Designing a Minibinder for a PRC-Barrel Protein

The target was a PRC-barrel domain-containing protein from Methylobacteriaceae, or possibly one domain of it.

Target sequence: MSDAHMTSAPSHPFIESSRVEGTAVYDANGKQIGVIKRLVIEKVNGNVAYAVTSFRKFIGGSSESHTIPWSYLHYDLGLQGYRTNITEEQLHNAPEFSRRDDHLISGQEWELLAEYYAGPL

Starting binder sequence: SLSEEEKEEAEEEGFRVRFNGVEIDYDQYEELKQIFRSFNRAMRQNKDPEARKKIQENLEKTKAEFHKKIFEKAKEEAAQQ

This is the structural model for those sequences.
């Protein structure tokens, strides 16, 4: 078999949404801080706007959902997951609507959330 | 064509922000946006953990004051129905 058939992680530009869902999220130090639960896609243009991510709280041991703008999530081949510069403190202090898991946030709520995280990417 | 009610609903759906269960108007939205913008700029400019902790505490206080103000306004408006 050629070396191309021997690679188990092919380098191509696409990922199935079902594989993104369940993928780990890592902080800037490579520590896992969460798992992607689902993607929210703009229905007209097909772009991914944000991910709903599950994070384990430092105190209490329970998990908490957070809405993370997609521009802050960067796939890392070495980790086989998404890395972010968003800190656990930023997640903890995020606006309450960012923890809403049962309802899409509005466009203006989305804009506020982006401003909160200051997507400097 | 759209009815007047449908046009009004579309306009409201085109601008809609809820903060801690309270719908806010455009001026309040702009105020909240500036609060978050200032917080994140301060966080990016300060890497000292003690300074960052104070910045986060200040955001929580500012958010609470903002929420109290908008909640009291919304409660007053609901009582006038």
């Amino acid at each position: 078999m050629s070396d191309a058939h021997m690679t188990s992680a092919p380098s191509h530009p696409f990922i199935e949404s079902s594989r993104v869902e369940g993928t780990a999220v890592y902080d800037a130090n490579g520590k896992q801080i969460g798992v992607i639960k689902r993607l929210v896609i703009e229905k007209v243009n097909g772009n991914v706007a944000y991910a709903v991510t599950s994070f384990r709280k430092f105190i209490g041991g329970s998990s908490e959902s957070h809405t993370i703008p997609w521009s802050y999530l960067h796939y890392d081949l070495g980790l086989q997951g998404y890395r972010t510069n968003i800190t656990e403190e930023q997640l903890h202090n995020a606006p309450e609507f960012s923890r809403r898991d049962d309802h899409l946030i509005s466009g203006q709520e989305w804009e506020l959330l982006a401003e909160y995280y200051a997507g400097p990417l | 064509s759209l009815s007047e009610e449908e046009k009004e609903e579309a306009e409201e759906e085109g601008f809609r922000v809820r903060f801690n269960g309270v719908e806010i108007d455009y001026d309040q939205y702009e105020e909240l946006k500036q609060i978050f913008r200032s917080f994140n700029r301060a966080m990016r400019q300060n890497k000292d953990p003690e300074a960052r902790k104070k910045i986060q505490e200040n955001l929580e206080k500012t958010k609470a004051e903002f929420h109290k103000k908008i909640f009291e306004k919304a409660k007053e408006e609901a009582a006038q129905q």

The structures and outcomes described here were computed by a structural model and remain unverified by experiment.

The Y29F variant was thought to leave the binder about as able to bind as the starting design. The start could not be placed reliably on the target, while Phe29, in the binder's second helix, lay against target Gln108. The substitution removed only a hydroxyl from the ring, and it was not kept.

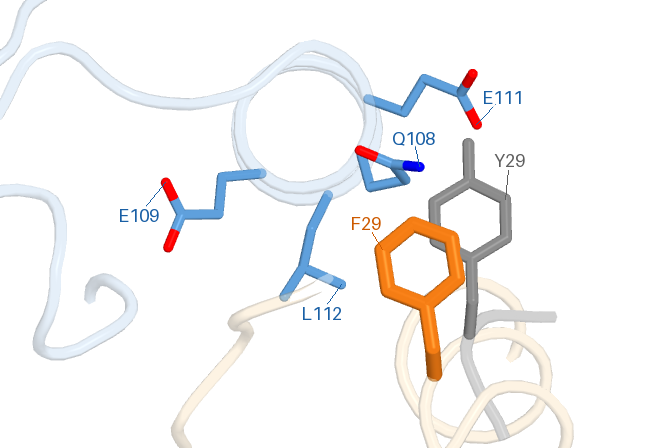
Y29F near target Gln108, Glu109, Glu111 and Leu112, with the old side chain gray, the new one orange and target residues blue. Only one of the repeated predictions is pictured each time, with dashes for its possible hydrogen bonds; the text goes by what most predictions agree on, which may be fewer bonds.

For V17L, which enlarged a hydrophobic side chain in a binder loop, the takeaway was that predicted binding deteriorated. Neither version settled into a trustworthy position, so contacts could not explain the loss. The starting design remained the current lead.

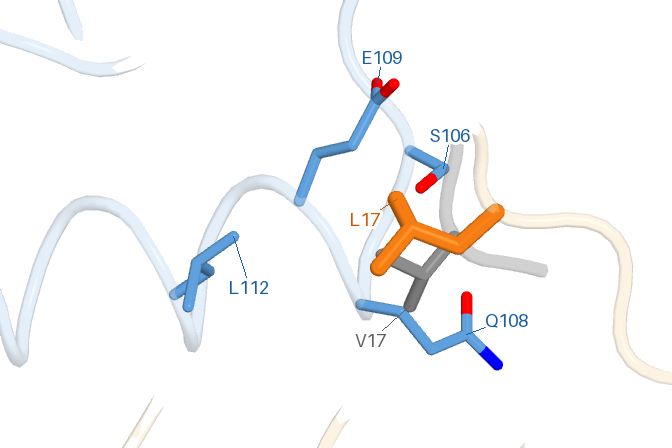
V17L with target Ser106, Gln108, Glu109 and Leu112.

L59Y sent predicted affinity sharply up. The binder could now be placed on the target, although Tyr59, in its third helix, only grazed target Tyr116. So light a contact hardly explained the gain, and the larger ring may instead have helped organize the binder's own helices. This variant became the current lead.

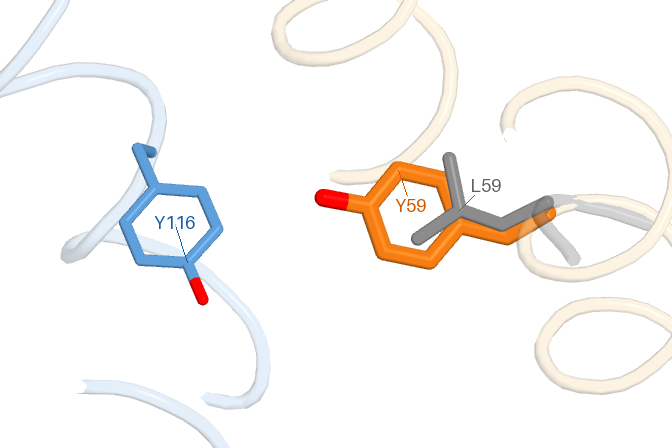
L59Y near target Tyr116, with the old binder overlaid on the new pose.

The variant combining E6R, F15M and F36Y was a stronger predicted binder than the current lead. In the binder's first helix, Glu6 had made no lasting contact, whereas Arg6 lay against target Gln108, hydrogen-bonded to it and formed a salt bridge with target Glu111. Arginine's reach and positive charge plausibly suited this acidic surface. Met15, in the binder loop, took over phenylalanine's contact with target Glu109. Tyr36, in the second helix, kept the packing on target Leu112, Glu115 and Tyr116 but left Pro95.

Elsewhere, binder Lys33 lost its packing on Glu111, binder Arg37 lost its salt bridge to that residue, and binder Arg18 moved away from the like-charged target Arg99. No substitution could be credited alone, and all three were carried forward.

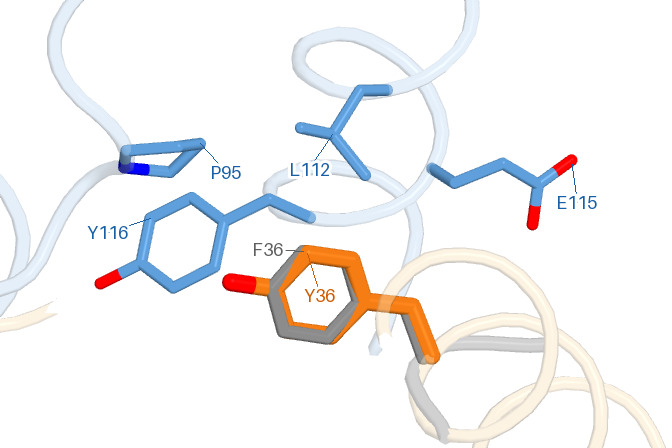
F36Y with target Pro95, Leu112, Glu115 and Tyr116.

R18K was expected to leave the binder about as able to bind as before. This loop position hydrogen-bonded to target Glu96 backbone to backbone, an interaction that lysine maintained as readily as arginine. The current lead stayed.

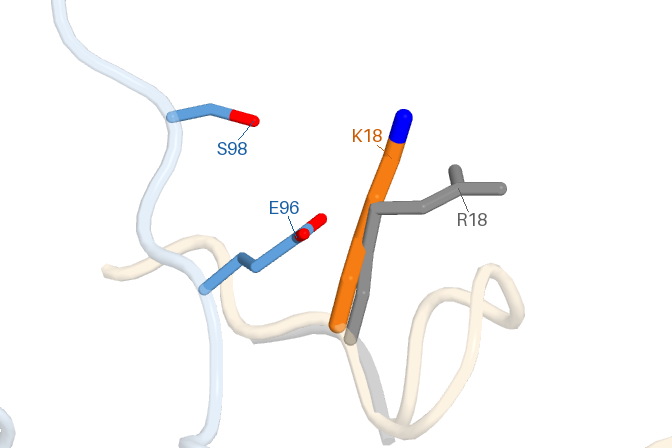
R18K with target Glu96 and Ser98.

With R16L, V17K and Y26F together, modelled binding deteriorated. Binder Leu16 removed a positive charge near target Arg99, but only brushed target Gln108. Binder Val17 had rested on target Phe97, whereas Lys17 lay against Gln108, and binder Phe26 lacked the hydroxyl that had bonded to Gln108. The binder adopted a different pose, so losing the hydrophobic contact with Phe97 was only one possible cause. The set was dropped.

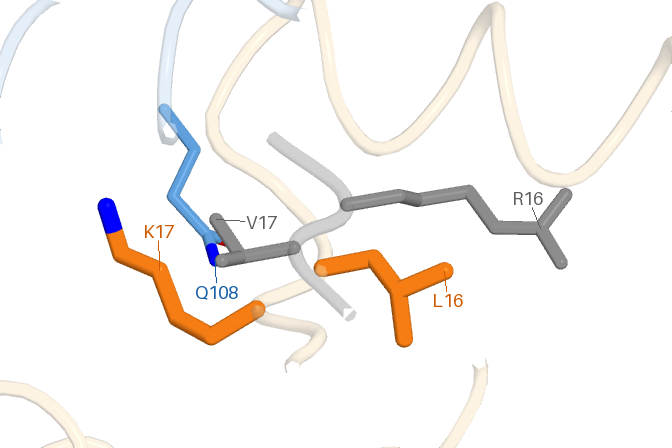
R16L and V17K near target Gln108, with the old binder overlaid on the new pose.

For L2T, R18K and F71K, predicted affinity was essentially flat. Binder positions 2 and 71, in the first and third helices, had no persistent target contact before or after, and Lys18 again kept the backbone bond to target Glu96. With the interface apparently little affected, the current lead stood.

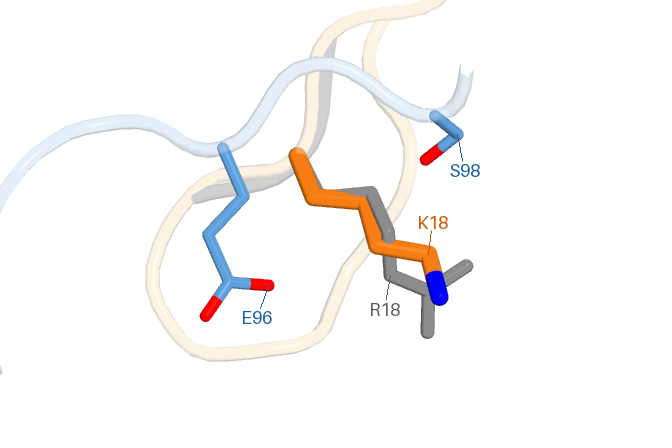
R18K beside target Glu96 and Ser98.

The R6E, M15F and S38D variant was a weaker predicted binder than the current lead. Binder Glu6 gave up arginine's interactions with target Gln108 and Glu111, Phe15 moved from target Glu109 to Gln108, and position 38 stayed clear of the target. Binder Lys33 and Arg37 regained their earlier contacts with Glu111, while binder Phe39 lost target Gly119. Reversing the charge at position 6 was a plausible but unisolated cause, and nothing was kept.

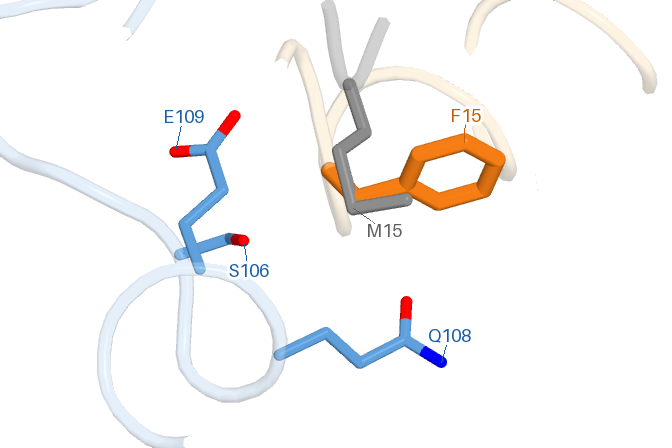
M15F with target Ser106, Gln108 and Glu109.

K33Y was thought to leave the binder roughly as capable of binding. In the second helix, Lys33 had formed a salt bridge with target Glu111 and touched Leu112, while Tyr33 spread over Glu111, Leu112 and Glu115. Binder Glu13 gained packing on target Ser106, but binder Arg6 and Tyr26 each lost a hydrogen bond to Gln108, and Arg37 lost its salt bridge to Glu115. Broader packing may have offset the lost polar contacts. Lysine was retained.

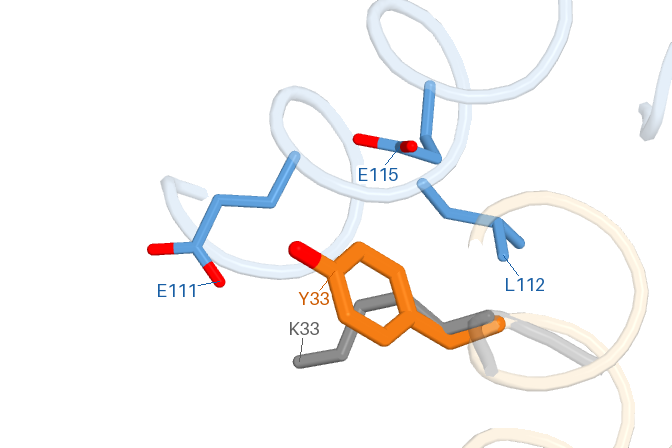
K33Y with target Glu111, Leu112 and Glu115.

The takeaway for M43L was that computed binding held steady. Both side chains, in the binder's second helix, rested on target Pro120, suggesting that either hydrophobic shape could cover the proline ring. Methionine stayed.

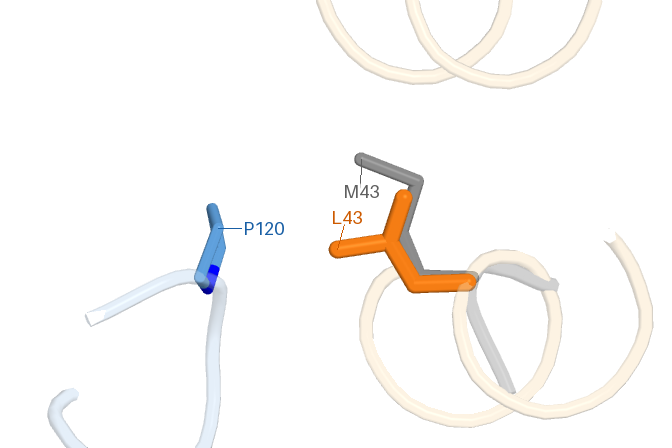
M43L with target Pro120.

R16Y, Y36P and R52E together drove predicted affinity steeply down, and no reliable pose remained. Binder Arg16 had been near target Arg99, and Arg52 had only skimmed target Pro120. Tyr36, however, had covered target Leu112, Glu115 and Tyr116. Proline removed that ring and tends to disrupt helices, making it the likeliest culprit, though it was not tested alone. The variant was discarded.

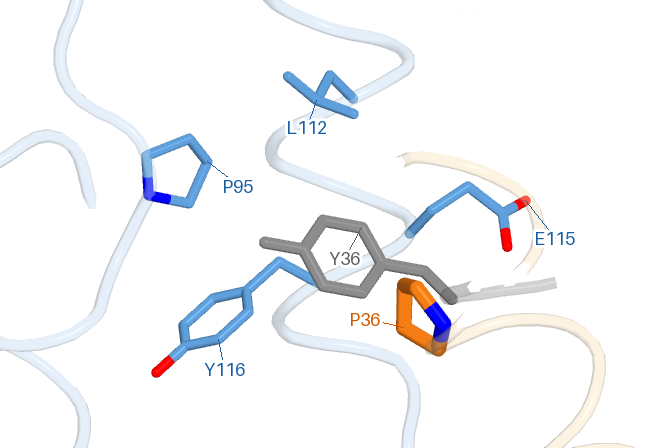
Y36P with target Pro95, Leu112, Glu115 and Tyr116, the variant overlaid on the earlier design's pose.

The Y29E variant was a far weaker predicted binder than the current lead. Binder Tyr29 had lain against target Gln108 and Leu112 and hydrogen-bonded to the Gln108 backbone. With glutamate, the binder could no longer be placed with confidence. Losing the ring probably mattered, as may have adding negative charge near target Glu109 and Glu111. Tyrosine was kept.

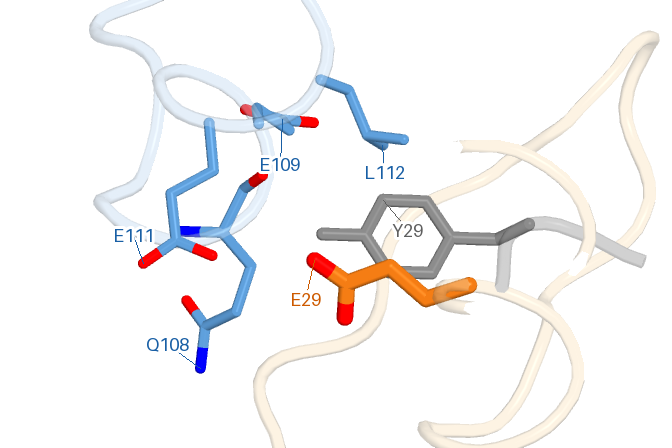
Y29E with target Gln108, Glu109, Glu111 and Leu112.

R6K, E9Q and Y29F were expected to leave binding about the same. Binder Lys6 kept only a backbone hydrogen bond with target Gln108, and Gln9, like the glutamate before it, just brushed that residue. Binder Phe29 lost the hydroxyl's hydrogen bond but still covered target Gln108 and Leu112. The ring therefore seemed more important than the hydroxyl, and the salt bridge from position 6 appeared dispensable here. The current lead was unchanged.

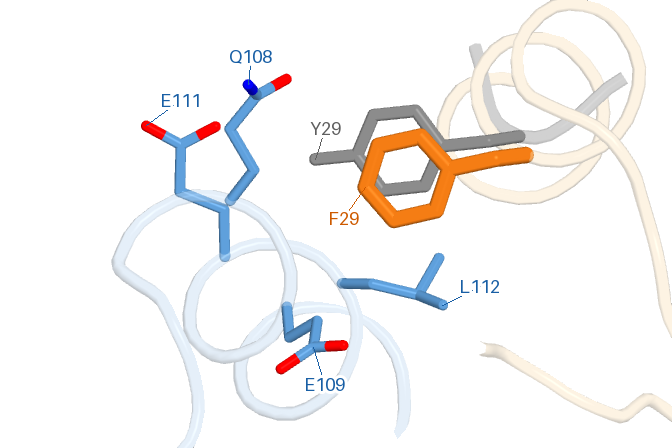
Y29F with target Gln108, Glu109, Glu111 and Leu112.

With A10L, Y29H and R37Q, predicted binding deteriorated severely and the pose became uncertain. Leucine added bulk where binder Ala10 had grazed target Gln108, histidine put a smaller, more polar ring at position 29, and glutamine removed the charge that had paired binder Arg37 with target Glu115. Any of these could have contributed, and none was carried forward.

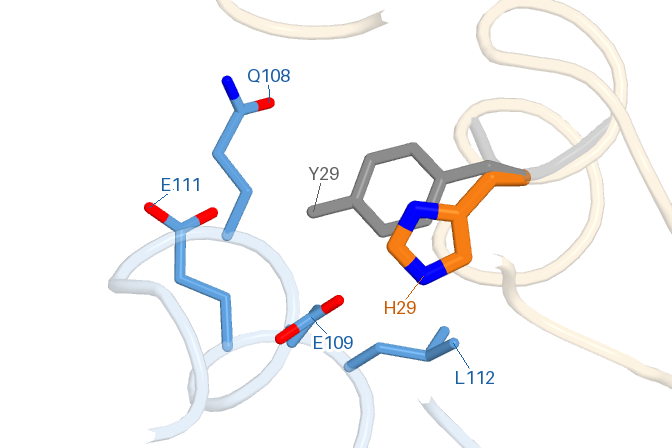
Y29H with target Gln108, Glu109, Glu111 and Leu112, the variant overlaid on the earlier design's pose.

N40Q brought modelled affinity far down. Asn40, in the binder's second helix, had hydrogen-bonded to target Glu115 and to the backbones of Glu115 and Gly119, while touching Ala118. Gln40 instead lay against target Tyr116 and bonded to its backbone. The pose shifted, and binder Phe39 lost target Gly119 and Pro120. One extra methylene apparently put the amide out of register with the end of the target helix, so asparagine stayed.

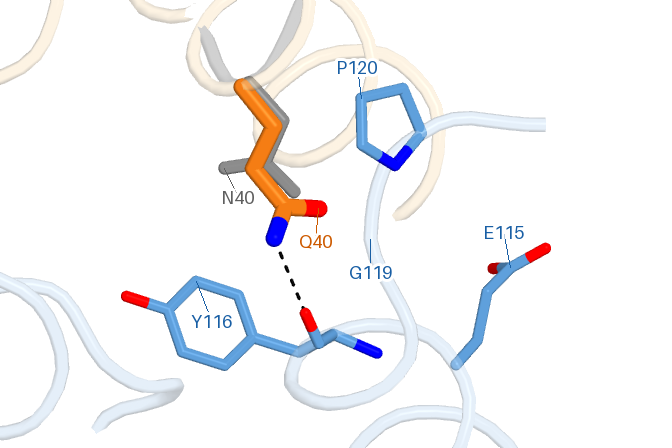
N40Q with target Glu115, Tyr116, Gly119 and Pro120, the old binder overlaid on the new pose.

The R6L, Y26F and L32I variant was a weaker predicted binder than the current lead. Binder Leu6 and Phe26 could not form their predecessors' side-chain hydrogen bonds and only skimmed target Gln108, and the salt bridge from position 6 to target Glu111 vanished. Ile32 preserved the contact with target Leu112. New packing of binder Val17, Phe19 and Lys33 on target Leu112, Pro95 and Glu111, respectively, evidently did not compensate. The set was dropped.

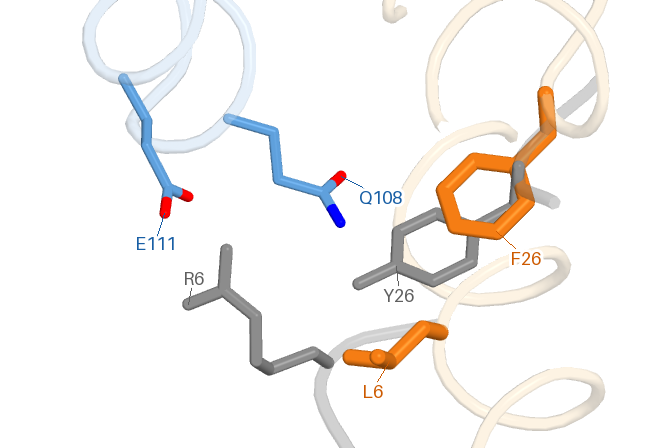
R6L and Y26F with target Gln108 and Glu111.

R6Y, R18K and N40L were thought to leave the binder much less able to bind. In an altered pose, binder Tyr6 made no stable contact, Lys18 left target Glu96 to brush Glu109, and Leu40 rested on target Tyr116 with none of asparagine's hydrogen bonds. Since R18K alone had been neutral, suspicion fell on positions 6 and 40. The current lead stayed.

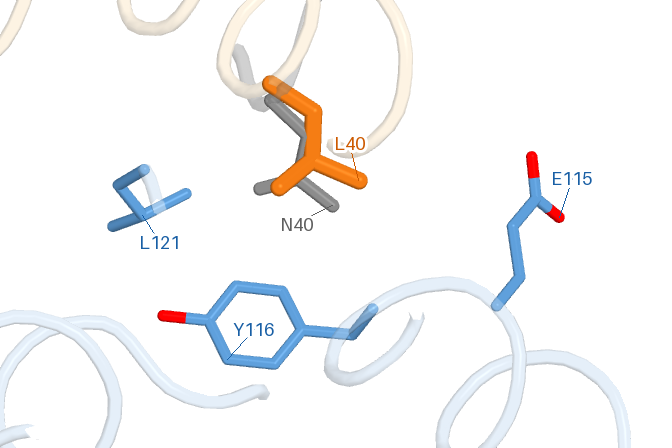
N40L with target Glu115, Tyr116 and Leu121, the old binder overlaid on the new pose.

For E9D, E13S and R16F, predicted binding held steady. Binder Asp9 still just grazed target Gln108, while Ser13 lost glutamate's hydrogen bond to target Ser106. Phe16 removed the charge near target Arg99, lay against target Phe97 and made a backbone hydrogen bond with Glu109. Binder Ala10 gained a backbone bond with Gln108, but Arg6 and Tyr26 each lost a hydrogen bond to it, and binder Arg18 approached Arg99. Gains and losses seemingly cancelled, and the set was not adopted.

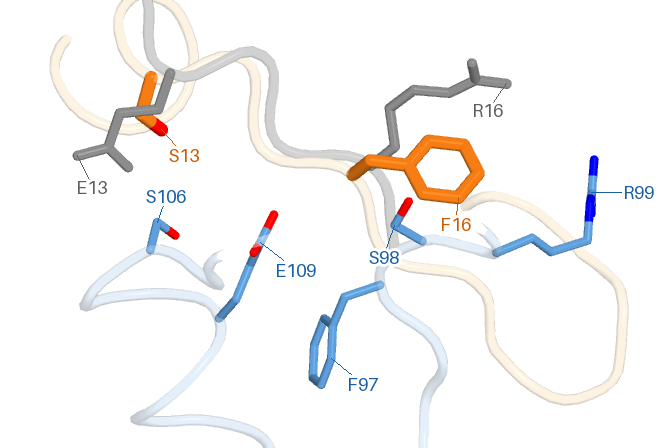
R16F and E13S with target Phe97, Ser98, Arg99, Ser106 and Glu109.

R6Y, M15Y and Y36F sent computed affinity sharply down. Binder Tyr6 only brushed target Gln108 and had no salt bridge, and Tyr15 left target Glu109 for a glancing contact with Ser98. Phe36 kept the packing on target Leu112, Glu115 and Tyr116 and added Pro95, so the first two substitutions seemed the likelier causes. None was kept.

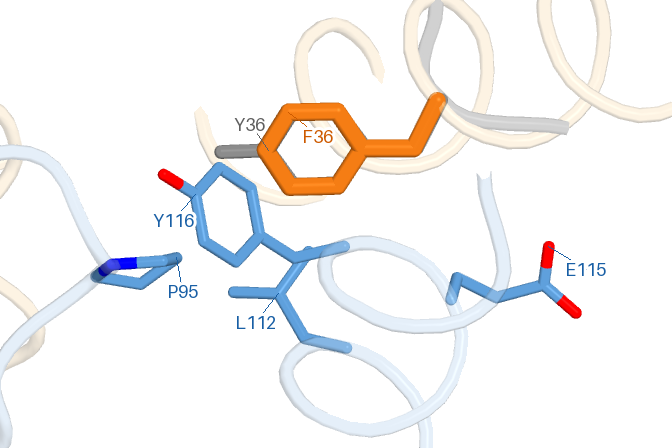
Y36F with target Pro95, Leu112, Glu115 and Tyr116.

The best design overall carried E6R, F15M, F36Y and L59Y. It had a confidently modelled interface and was predicted to bind far better than the start.

Final binder sequence: SLSEERKEEAEEEGMRVRFNGVEIDYDQYEELKQIYRSFNRAMRQNKDPEARKKIQENYEKTKAEFHKKIFEKAKEEAAQQ

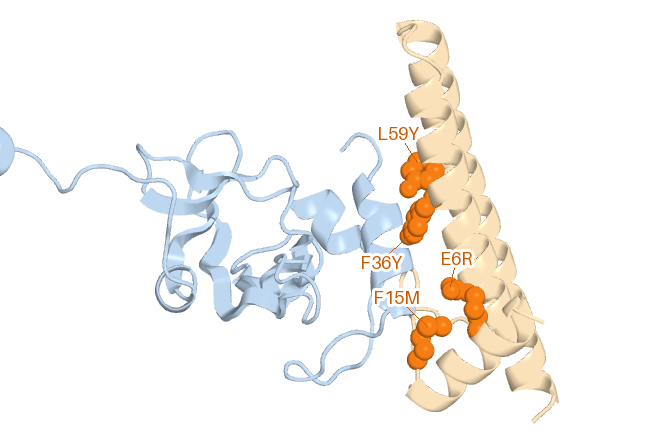
The final complex, with the target pale blue, the binder pale orange and side chains that differ from the start shown as orange spheres.

The predictions favored a binder whose second helix lay along the target from Gln108 to Pro120. The clearest preferences were at binder position 29, for tyrosine or phenylalanine over target Gln108 and Leu112, and at position 40, for asparagine's short amide bonding to target Glu115 and Gly119. An aromatic ring at position 36 covered target Leu112, Glu115 and Tyr116, and either methionine or leucine at 43 served for target Pro120. Tyrosine at 59 brought a large predicted gain that its contacts did not explain.

On this acidic surface, the predictions also favored arginine or lysine at binder position 6, beside target Gln108, although that position was never changed alone. The binder loop added Met15 against target Glu109, Val17 against Phe97 and a backbone bond from position 18 to Glu96, while position 33 accepted either lysine or tyrosine. The substitutions most clearly disfavored were glutamate at 29, glutamine at 40 and, in the starting design, leucine at 17. On the weaker evidence of combined substitutions, the predictions also argued against proline at 36, histidine at 29, leucine at 40, and acidic or uncharged side chains at 6.